Scientist: The target is a PncC family amidohydrolase from Actinomycetes: MVPKGAVALDPGRHGRGARRATHSAGSPEVARVLADGARERFGADVGVGITGVAGPGGGTEAKPVGYVCFCVTTADGRVIARDPRLPGGRTDIRERSTDVGMHLLLRAARGA

The starting binder is a nanobody, numbered sequentially along its chain: QVQLQESGGGLVQAGDSLRLSCAASGRTFSIKYTGWFRQAPGKEREFVAGIFWRIGSTHYADFVKGRFTISRDNVKNTVYLQMNSLKPEDTAVYYCAAMTRFDDLGNPDDYDYWGQGTQVTVSS

In silico complex, binder last:
């Protein structure tokens, strides 16, 4: 049986207030919530959440442009996180984020 | 580079509470995630609870079922595990661990630094 996977992406916007911080770029907590939500919404075995700062603006000293958090959660309780700094401009960062997310999805689907 | 020291273990009765502490020292700025693991005799270490170092969001193993709470004190670089409604099945050595690069948050092999452990014994 091939496990089902689902991916949720934060659209790359940086929130302007504390309540928007649940969708704001660049926290492992938000990535985890996105992963769980994707898995639940689609009935999948593996979820991947992606949230970060794609730029050109919205970065901070702690979370600069290119800082992207990934989280994989699985139905059997695994939680895998990553928070790399991805190079390039906004388009590069978004494309690289998608590539990393798909890689992590495949890794989790295989290595259960 | 990072040193972890657990304290607060001991012998208690079923239904009692204990609070474990894990004091971090050294290059604590490098810590991204901390967790508590436990190991009963003859068993593998298993994840109990974890907390994101900077954000404070928490994660619990299913067997905890709301009985344990992990928290941290940013000023003291100390992580706590409040254990309530203890059962004999909770008897184990409890270890504090720190992860400096994210990976599988429940896998002990992905944690870089470990404390020496503190014994918790829960009698009937």
């Amino acid at each position: 049986m091939v496990p089902k996977g689902a991916v949720a992406l934060d659209p790359g916007r940086h929130g302007r207030g504390a309540r928007r911080a649940t969708h704001s770029a660049g926290s492992p907590e938000v990535a985890r919530v996105l992963a769980d939500g994707a898995r639940e919404r689609f009935g999948a075995d593996v979820g991947v959440g992606i949230t970060g700062v794609a730029g050109p603006g919205g970065g901070t000293e702690a979370k600069p442009v290119g800082y992207v958090c990934f989280c994989v959660t699985t139905a059997d309780g695994r939680v895998i996180a990553r928070d790399p700094r991805l190079p390039g401009g906004r388009t590069d960062i978004r494309e690289r984020s998608t590539d990393v997310g798909m890689h992590l999805l495949l890794r989790a689907a295989r290595g259960a | 580079q990072v040193q972890l020291q657990e304290s607060g273990g001991g012998l208690v009765q079923a239904g009692d509470s204990l609070r474990l502490s894990c004091a971090a020292s050294g290059r604590t700025f490098s810590i991204k995630y901390t967790g508590w693991f436990r190991q009963a005799p003859g068993k593998e270490r298993e994840f109990v609870a974890g907390i994101f170092w900077r954000i404070g969001s928490t994660h619990y193993a299913d067997f905890v079922k709301g009985r344990f709470t992990i928290s941290r004190d940013n000023v003291k670089n100390t992580v706590y595990l409040q254990m309530n409604s203890l059962k004999p099945e909770d008897t184990a050595v409890y270890y504090c661990a720190a992860m400096t690069r994210f990976d599988d948050l429940g896998n002990p092999d992905d944690y870089d630094y470990w404390g020496q452990g503190t014994q918790v014994t829960v009698s009937s």

All structures and effects on binding here are computed predictions, not measurements.

What happens with p.Thr58Lys/p.Asp103Glu/p.Gly106Leu in the binder?

Colleague: It ranks far lower than the start, which remains the running best. Originally, Thr58 in CDR2 makes a backbone hydrogen bond to target Arg32. In CDR3, Asp103 pairs backbones with target Ala81 and forms salt bridges with target Arg82 and Arg107, while Gly106 grazes target Val79. The variant has no reliable pose, and no single substitution can be blamed.

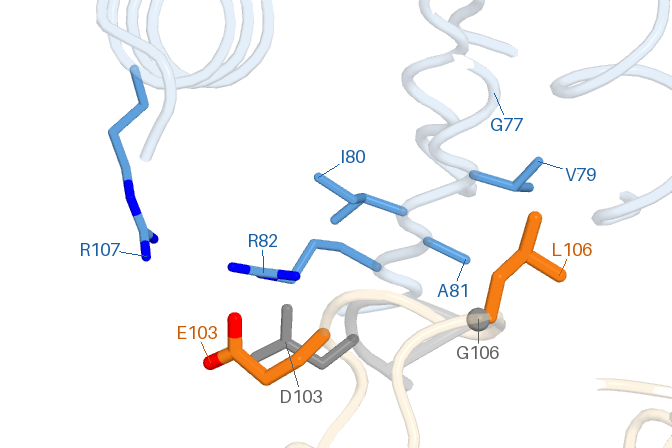
Binder p.Asp103Glu/p.Gly106Leu near target Val79, Ala81, Arg82 and Arg107, with old side chains gray, new ones orange and target residues blue. Only one of the repeated predictions is pictured each time, with dashes for its possible hydrogen bonds; the text goes by what most predictions agree on, which may be fewer bonds.

Scientist: How does p.Thr58His/p.Asp104Thr fare?

Colleague: It is predicted to impair binding and is dropped. Binder Asp104, in CDR3, forms a salt bridge with target Arg78 and rests against target Ile80. Threonine lacks the charge for that bridge, which may matter, but the variant's placement is uncertain and position 58 changes too.

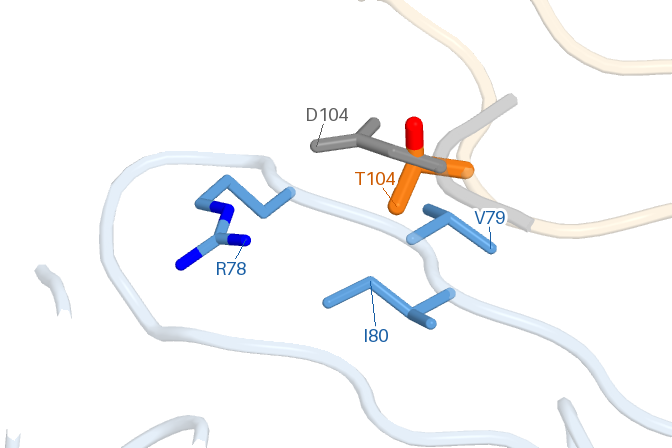
Binder p.Asp104Thr, overlaid on the earlier pose, beside target Arg78, Val79 and Ile80.

Scientist: And p.Asp104Trp alone?

Colleague: That variant is predicted to bind far more weakly, and no dependable pose emerges. A bulky neutral ring replaces a small acid beside target Arg78 and Ile80, so lost charge, crowding or both could be responsible.

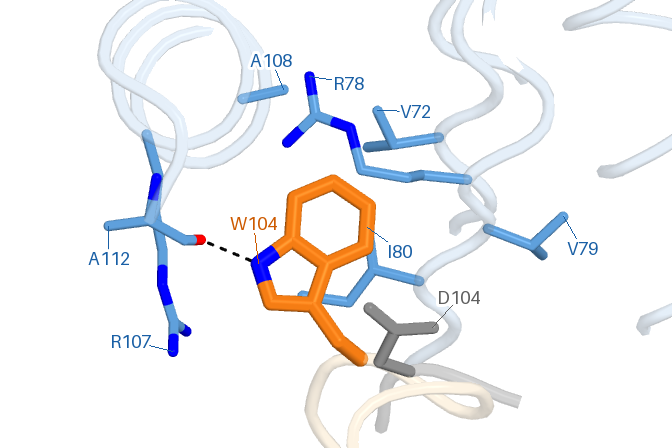
Binder p.Asp104Trp with target Arg78, Ile80, Arg107 and their neighbors.

Scientist: What about p.Phe52Leu/p.Ser57Tyr/p.Phe102Met?

Colleague: By the score it is far inferior. In the running best, CDR2 residues Phe52 and Ser57 lie against target helix residues Pro28 and Glu29, respectively, and Phe102 in CDR3 covers target Pro28, Ala81 and Asp83. Aromatic faces suit proline rings, so losing two could be costly, though without a trustworthy pose I cannot exclude crowding by the tyrosine.

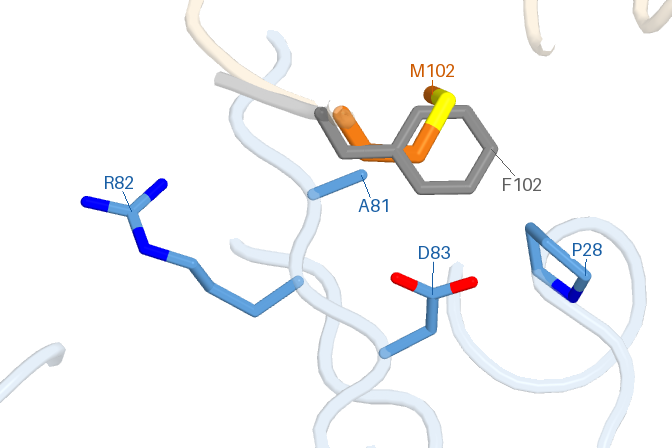
Binder p.Phe102Met, overlaid on the earlier pose, near target Pro28, Ala81 and Asp83.

Scientist: The next step is p.Asp103Ala. What does it do?

Colleague: It is predicted to be harmless, ranking about level, so the start stays the running best. Alanine keeps the backbone hydrogen bond with target Ala81 but gives up the salt bridges to target Arg82 and Arg107. Binder Phe102 gains contact with target Arg82, while binder Asp104 loses its bridge to target Arg78. Apparently the charge at 103 is dispensable.

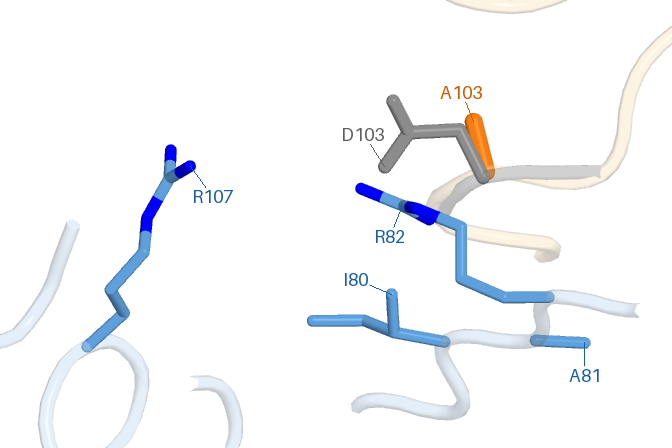
Binder p.Asp103Ala beside target Ala81, Arg82 and Arg107.

Scientist: How about p.Ile55Leu/p.Asp103Ala/p.Asp104Glu?

Colleague: This ranks higher and becomes the running best, with all three substitutions carried forward. In CDR2, Leu55 retains isoleucine's packing against target Glu29 and adds a backbone hydrogen bond to it. Binder Ala103 again keeps only its backbone pairing, and Glu104 preserves aspartate's contacts with target Arg78 and Ile80. The new hydrogen bond or the longer acid may help, but this step does not separate them.

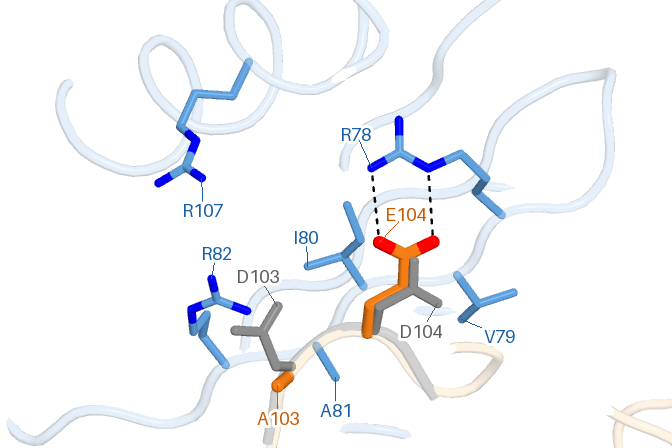
Binder p.Asp103Ala/p.Asp104Glu along target Arg78 to Arg82, with target Arg107.

Scientist: From there, what does p.Phe102Lys/p.Ala103Trp give?

Colleague: The pair is predicted to be very harmful. It removes the binder's ring from target Pro28, Ala81 and Asp83, and adds bulk where the binder's backbone pairs with Ala81. Either might disrupt the fit, but the model cannot place this variant with confidence.

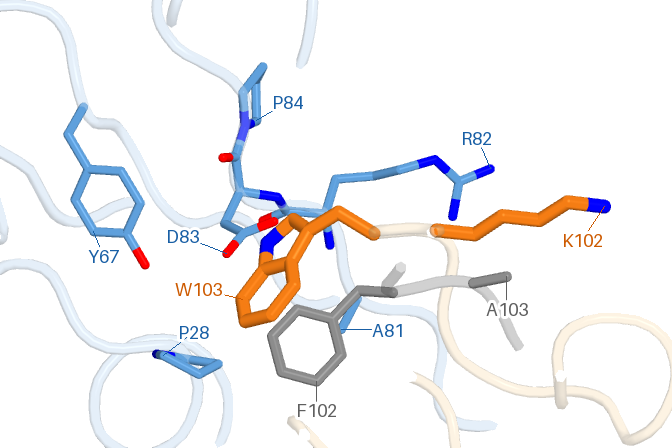
Binder p.Phe102Lys/p.Ala103Trp, overlaid on the earlier pose, near target Pro28, Ala81, Arg82 and Asp83.

Scientist: And p.Ser57Gly/p.Thr58Asn?

Colleague: Together they are predicted to improve binding, and both join the running best. Binder Ser57 packed against target Glu29, which glycine only brushes. Position 58 has just a marginal contact with target Arg32 before and after, and binder Leu55 loses its hydrogen bond and packing with Glu29. These contacts do not explain the gain; perhaps glycine lets CDR2 turn with less strain.

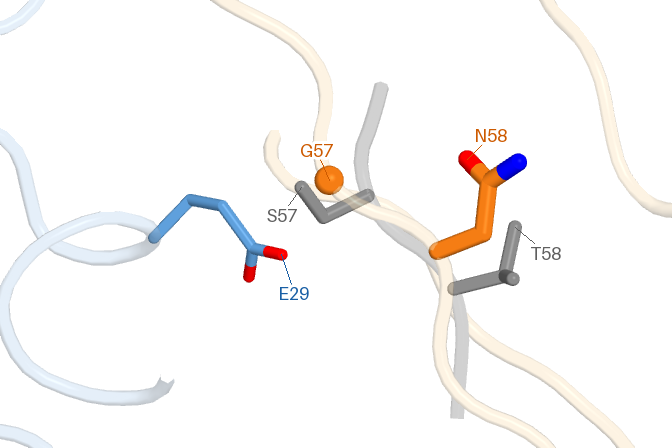
Binder p.Ser57Gly/p.Thr58Asn beside target Glu29.

Scientist: What is the effect of p.Glu104Asp?

Colleague: The rank is essentially unchanged, and Glu104 stays. Both acids form the salt bridge with target Arg78 and lean on target Ile80, suggesting that either length serves here.

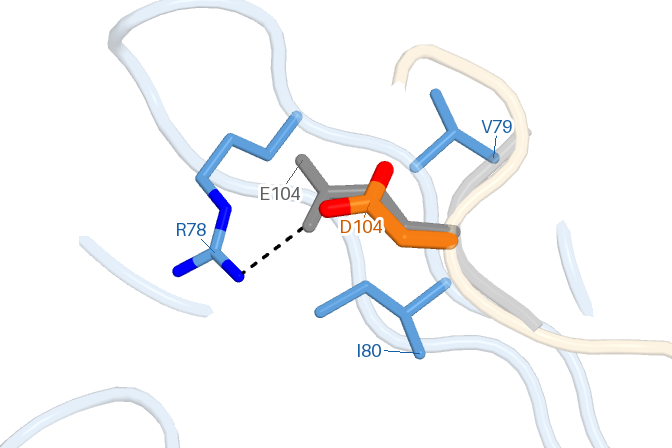
Binder p.Glu104Asp with target Arg78, Val79 and Ile80.

Scientist: Where does p.Gly57His/p.Phe102Lys/p.Leu105Ala land?

Colleague: It ranks far lower, with no convincing pose. Binder Leu105, in CDR3, both pairs backbones with target Val79 and packs against it. Alanine could keep the hydrogen bond but offers less hydrophobic surface. The binder also loses its ring at 102 and gains bulk at 57 near target Glu29, so the cause is unresolved.

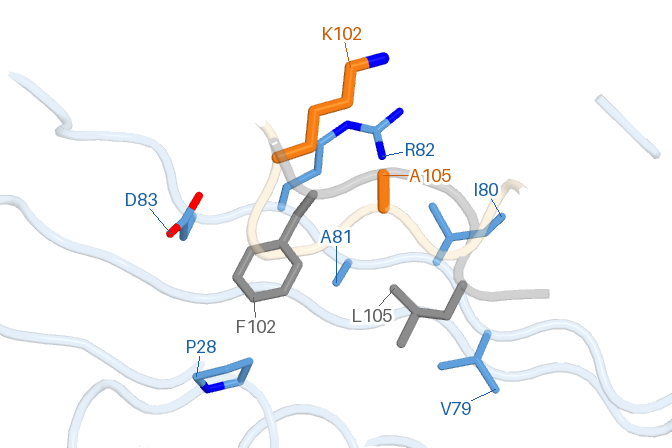
Binder p.Phe102Lys/p.Leu105Ala, overlaid on the earlier pose, near target Pro28 and Val79 to Asp83.

Scientist: What comes of p.Asn58Lys/p.Phe102Tyr?

Colleague: The variant is predicted to bind more weakly. Binder Lys58 loses asparagine's faint contact with target Arg32, while Tyr102 meets target Pro28, Ala81, Arg82 and Asp83 just as phenylalanine does. The contacts reveal little. Burying a hydroxyl or bringing a positive charge near Arg32 might carry a cost.

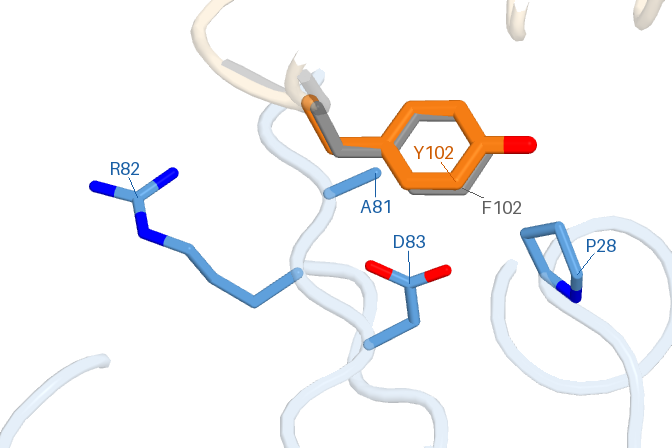
Binder p.Phe102Tyr with target Pro28, Ala81, Arg82 and Asp83.

Scientist: And the step p.Leu55Ile/p.Gly56Arg/p.Ala103Ser?

Colleague: It is predicted to impair binding severely. In the running best, Leu55 only skims target His23, Ser27 and Lys63, Gly56 grazes target Glu29, and Ala103 pairs with target Ala81. Arginine might seem a match for Glu29, but replacing glycine could distort CDR2. With three changes and no reliable pose, that remains a guess.

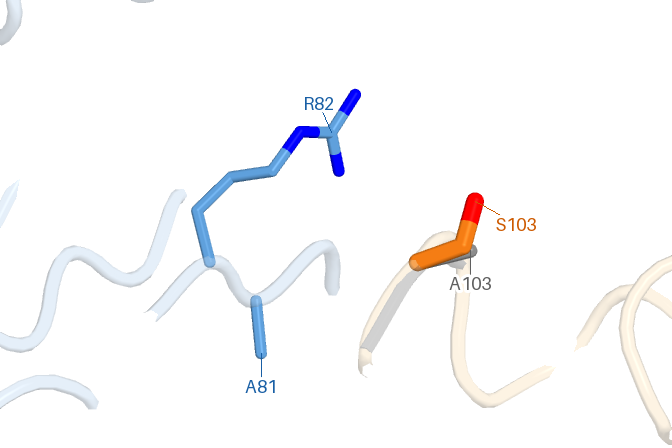
Binder p.Ala103Ser, overlaid on the earlier pose, beside target Ala81 and Arg82.

Scientist: How does p.Gly56Ile/p.Phe102Leu compare?

Colleague: It is inferior by the score. Binder position 56 still only grazes target Glu29, Leu102 keeps phenylalanine's partners, and binder Leu55 gains packing against target Pro28. No lost contact accounts for the result. Leucine may cover the patch less well than a flat ring, or branched isoleucine may strain the loop.

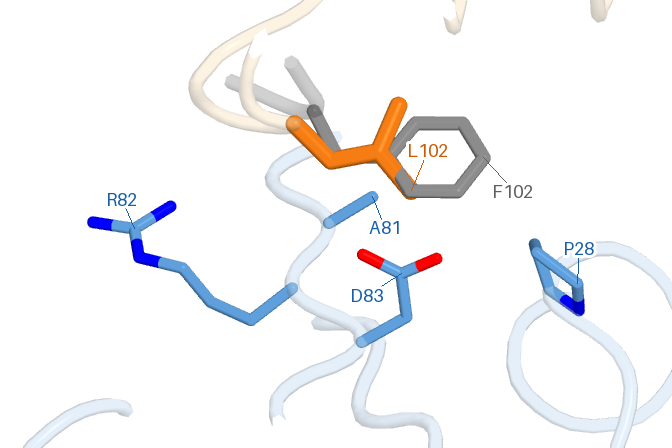
Binder p.Phe102Leu with target Pro28, Ala81, Arg82 and Asp83.

Scientist: What does p.Gly57Asp do?

Colleague: It is predicted to be very harmful. Where glycine hardly reaches target Glu29, aspartate packs against it and forms a salt bridge with target Arg32, and binder Leu55 regains packing with Glu29. Added contacts therefore do not guarantee a higher rank. Repulsion between the two acids, or loss of glycine's backbone freedom, may outweigh them.

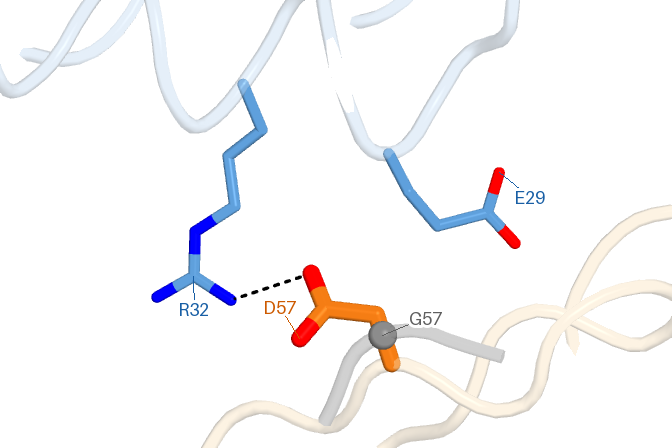
Binder p.Gly57Asp beside target Glu29 and Arg32.

Scientist: What about p.Leu55Tyr/p.Ala103Ser/p.Leu105Asn?

Colleague: That ranks lower. Binder Tyr55 now packs against target Glu29, and Ser103 adds a backbone hydrogen bond to target Arg82. Binder Asn105 keeps leucine's contacts, adding hydrogen bonds to the backbone of target Gly77 and Val79 and packing against target Arg78.

However, the pose shifts. Binder His59 gains packing with target Gly77 and Val79, binder Phe52 leaves target Pro28 and Glu29 for Arg32, and binder Lys32 loses its salt bridge with target Asp83. Those losses plausibly outweigh the gains.

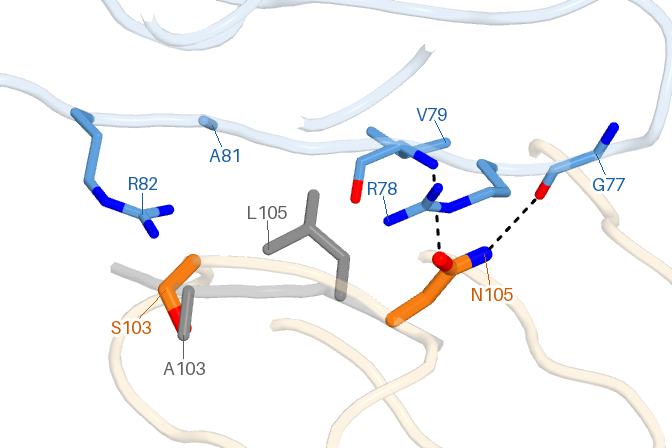
Binder p.Ala103Ser/p.Leu105Asn with target Gly77, Arg78, Val79, Ala81 and Arg82.

Scientist: And p.Lys32Glu?

Colleague: The binder is predicted to bind far more weakly, and its placement becomes uncertain. Lys32, in CDR1, forms the salt bridge with target Asp83. Reversing its charge likely turns attraction into repulsion, and here the effect belongs to one substitution.

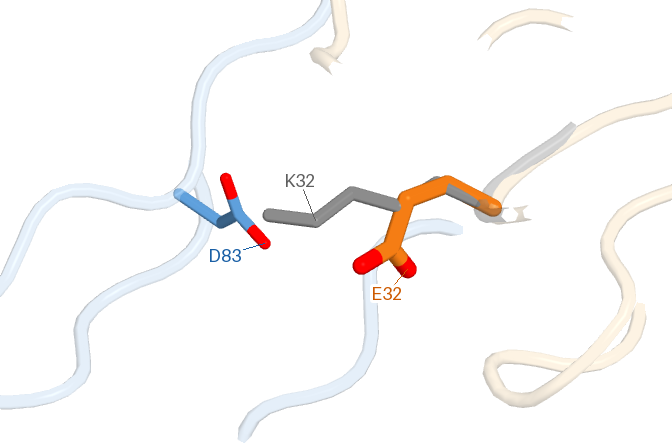
Binder p.Lys32Glu, overlaid on the earlier pose, beside target Asp83.

Scientist: How does p.Phe52His/p.Phe102Lys/p.Glu104Gln fare?

Colleague: It is far inferior by the score and yields no dependable pose. Both binder phenylalanines that contact target Pro28 become more polar residues, and glutamine cannot form the salt bridge with target Arg78. Every variant carrying Lys102 ranks far lower, but always alongside other substitutions, so its share is unknown.

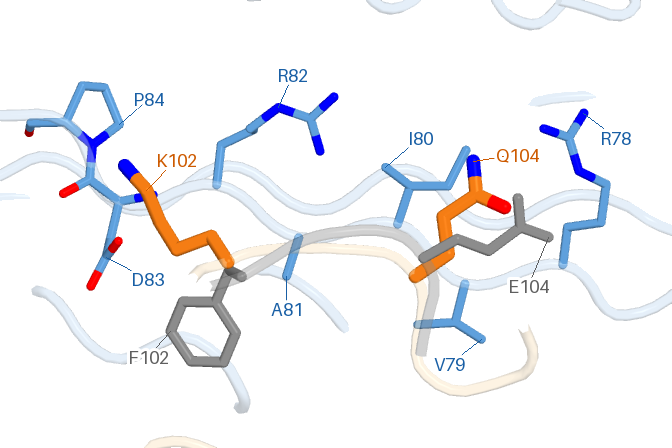
Binder p.Phe102Lys/p.Glu104Gln, overlaid on the earlier pose, near target Pro28, Arg78, Ile80 and Asp83.

Scientist: What happens with p.Leu55Asp?

Colleague: It is predicted to bind more tightly and becomes the running best. Leucine only skimmed target His23, Ser27 and Lys63. Aspartate hydrogen-bonds to target Ser27 and the backbone of target Glu29, and packs against Pro28 and Glu29. This resembles helix capping: backbone NH groups exposed at the start of a helix suit a short carboxylate. That may explain why aspartate is favored at binder position 55 but not at 57.

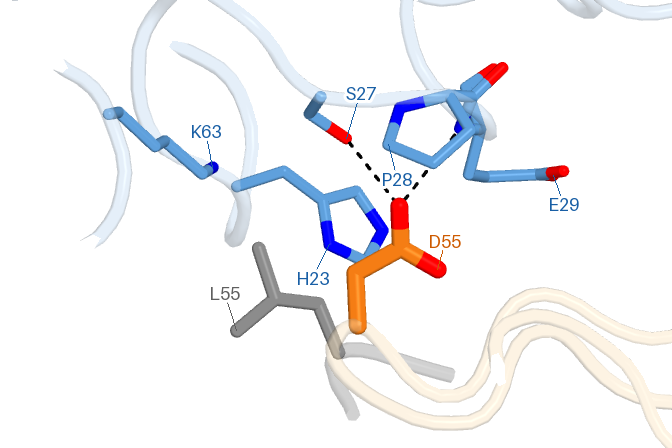
Binder p.Leu55Asp with target His23, Ser27, Pro28, Glu29 and Lys63.

Scientist: Which design is best overall?

Colleague: The one carrying p.Ile55Asp/p.Ser57Gly/p.Thr58Asn/p.Asp103Ala/p.Asp104Glu. It ranks far higher than the start and has a confidently predicted interface. Its sequence is: QVQLQESGGGLVQAGDSLRLSCAASGRTFSIKYTGWFRQAPGKEREFVAGIFWRDGGNHYADFVKGRFTISRDNVKNTVYLQMNSLKPEDTAVYYCAAMTRFAELGNPDDYDYWGQGTQVTVSS

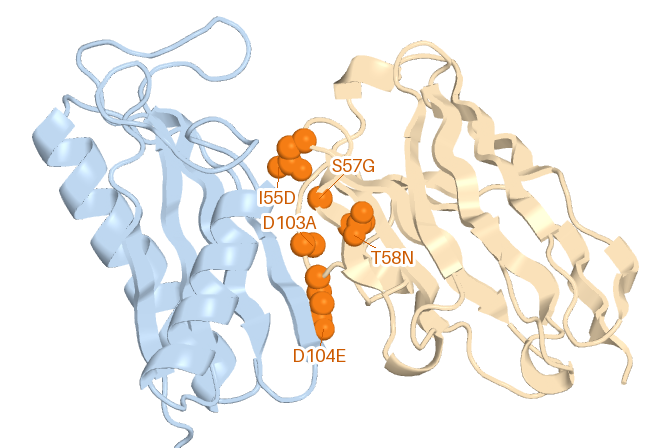
The whole final complex, with the target pale blue, the binder pale orange and side chains that differ from the start as orange spheres.

Scientist: So what does this target want from a binder?

Colleague: The predictions favor a CDR3 that runs along the target strand from Arg78 to Arg82, with binder positions 103 and 105 pairing backbones with target Ala81 and Val79. Alanine suffices at 103. Either acid serves at 104, facing target Arg78, and leucine at 105 supplies hydrophobic packing. Binder Phe102 spans the strand and target Pro28, which binder Phe52 also covers, although the evidence for 52, 102 and 105 comes only from combined substitutions.

At the target helix, they favor aspartate at binder position 55, with glycines at 56 and 57, Asn58 alongside, and His59 hydrogen-bonding to target Glu29 and Arg32. They also favor a positive side chain at binder position 32, opposite target Asp83.

The clearest things to avoid in the binder, by these predictions, are glutamate at 32, aspartate at 57 and tryptophan at 104. Variants that replace either interface phenylalanine or those CDR2 glycines also rank lower, even when they keep or add contacts.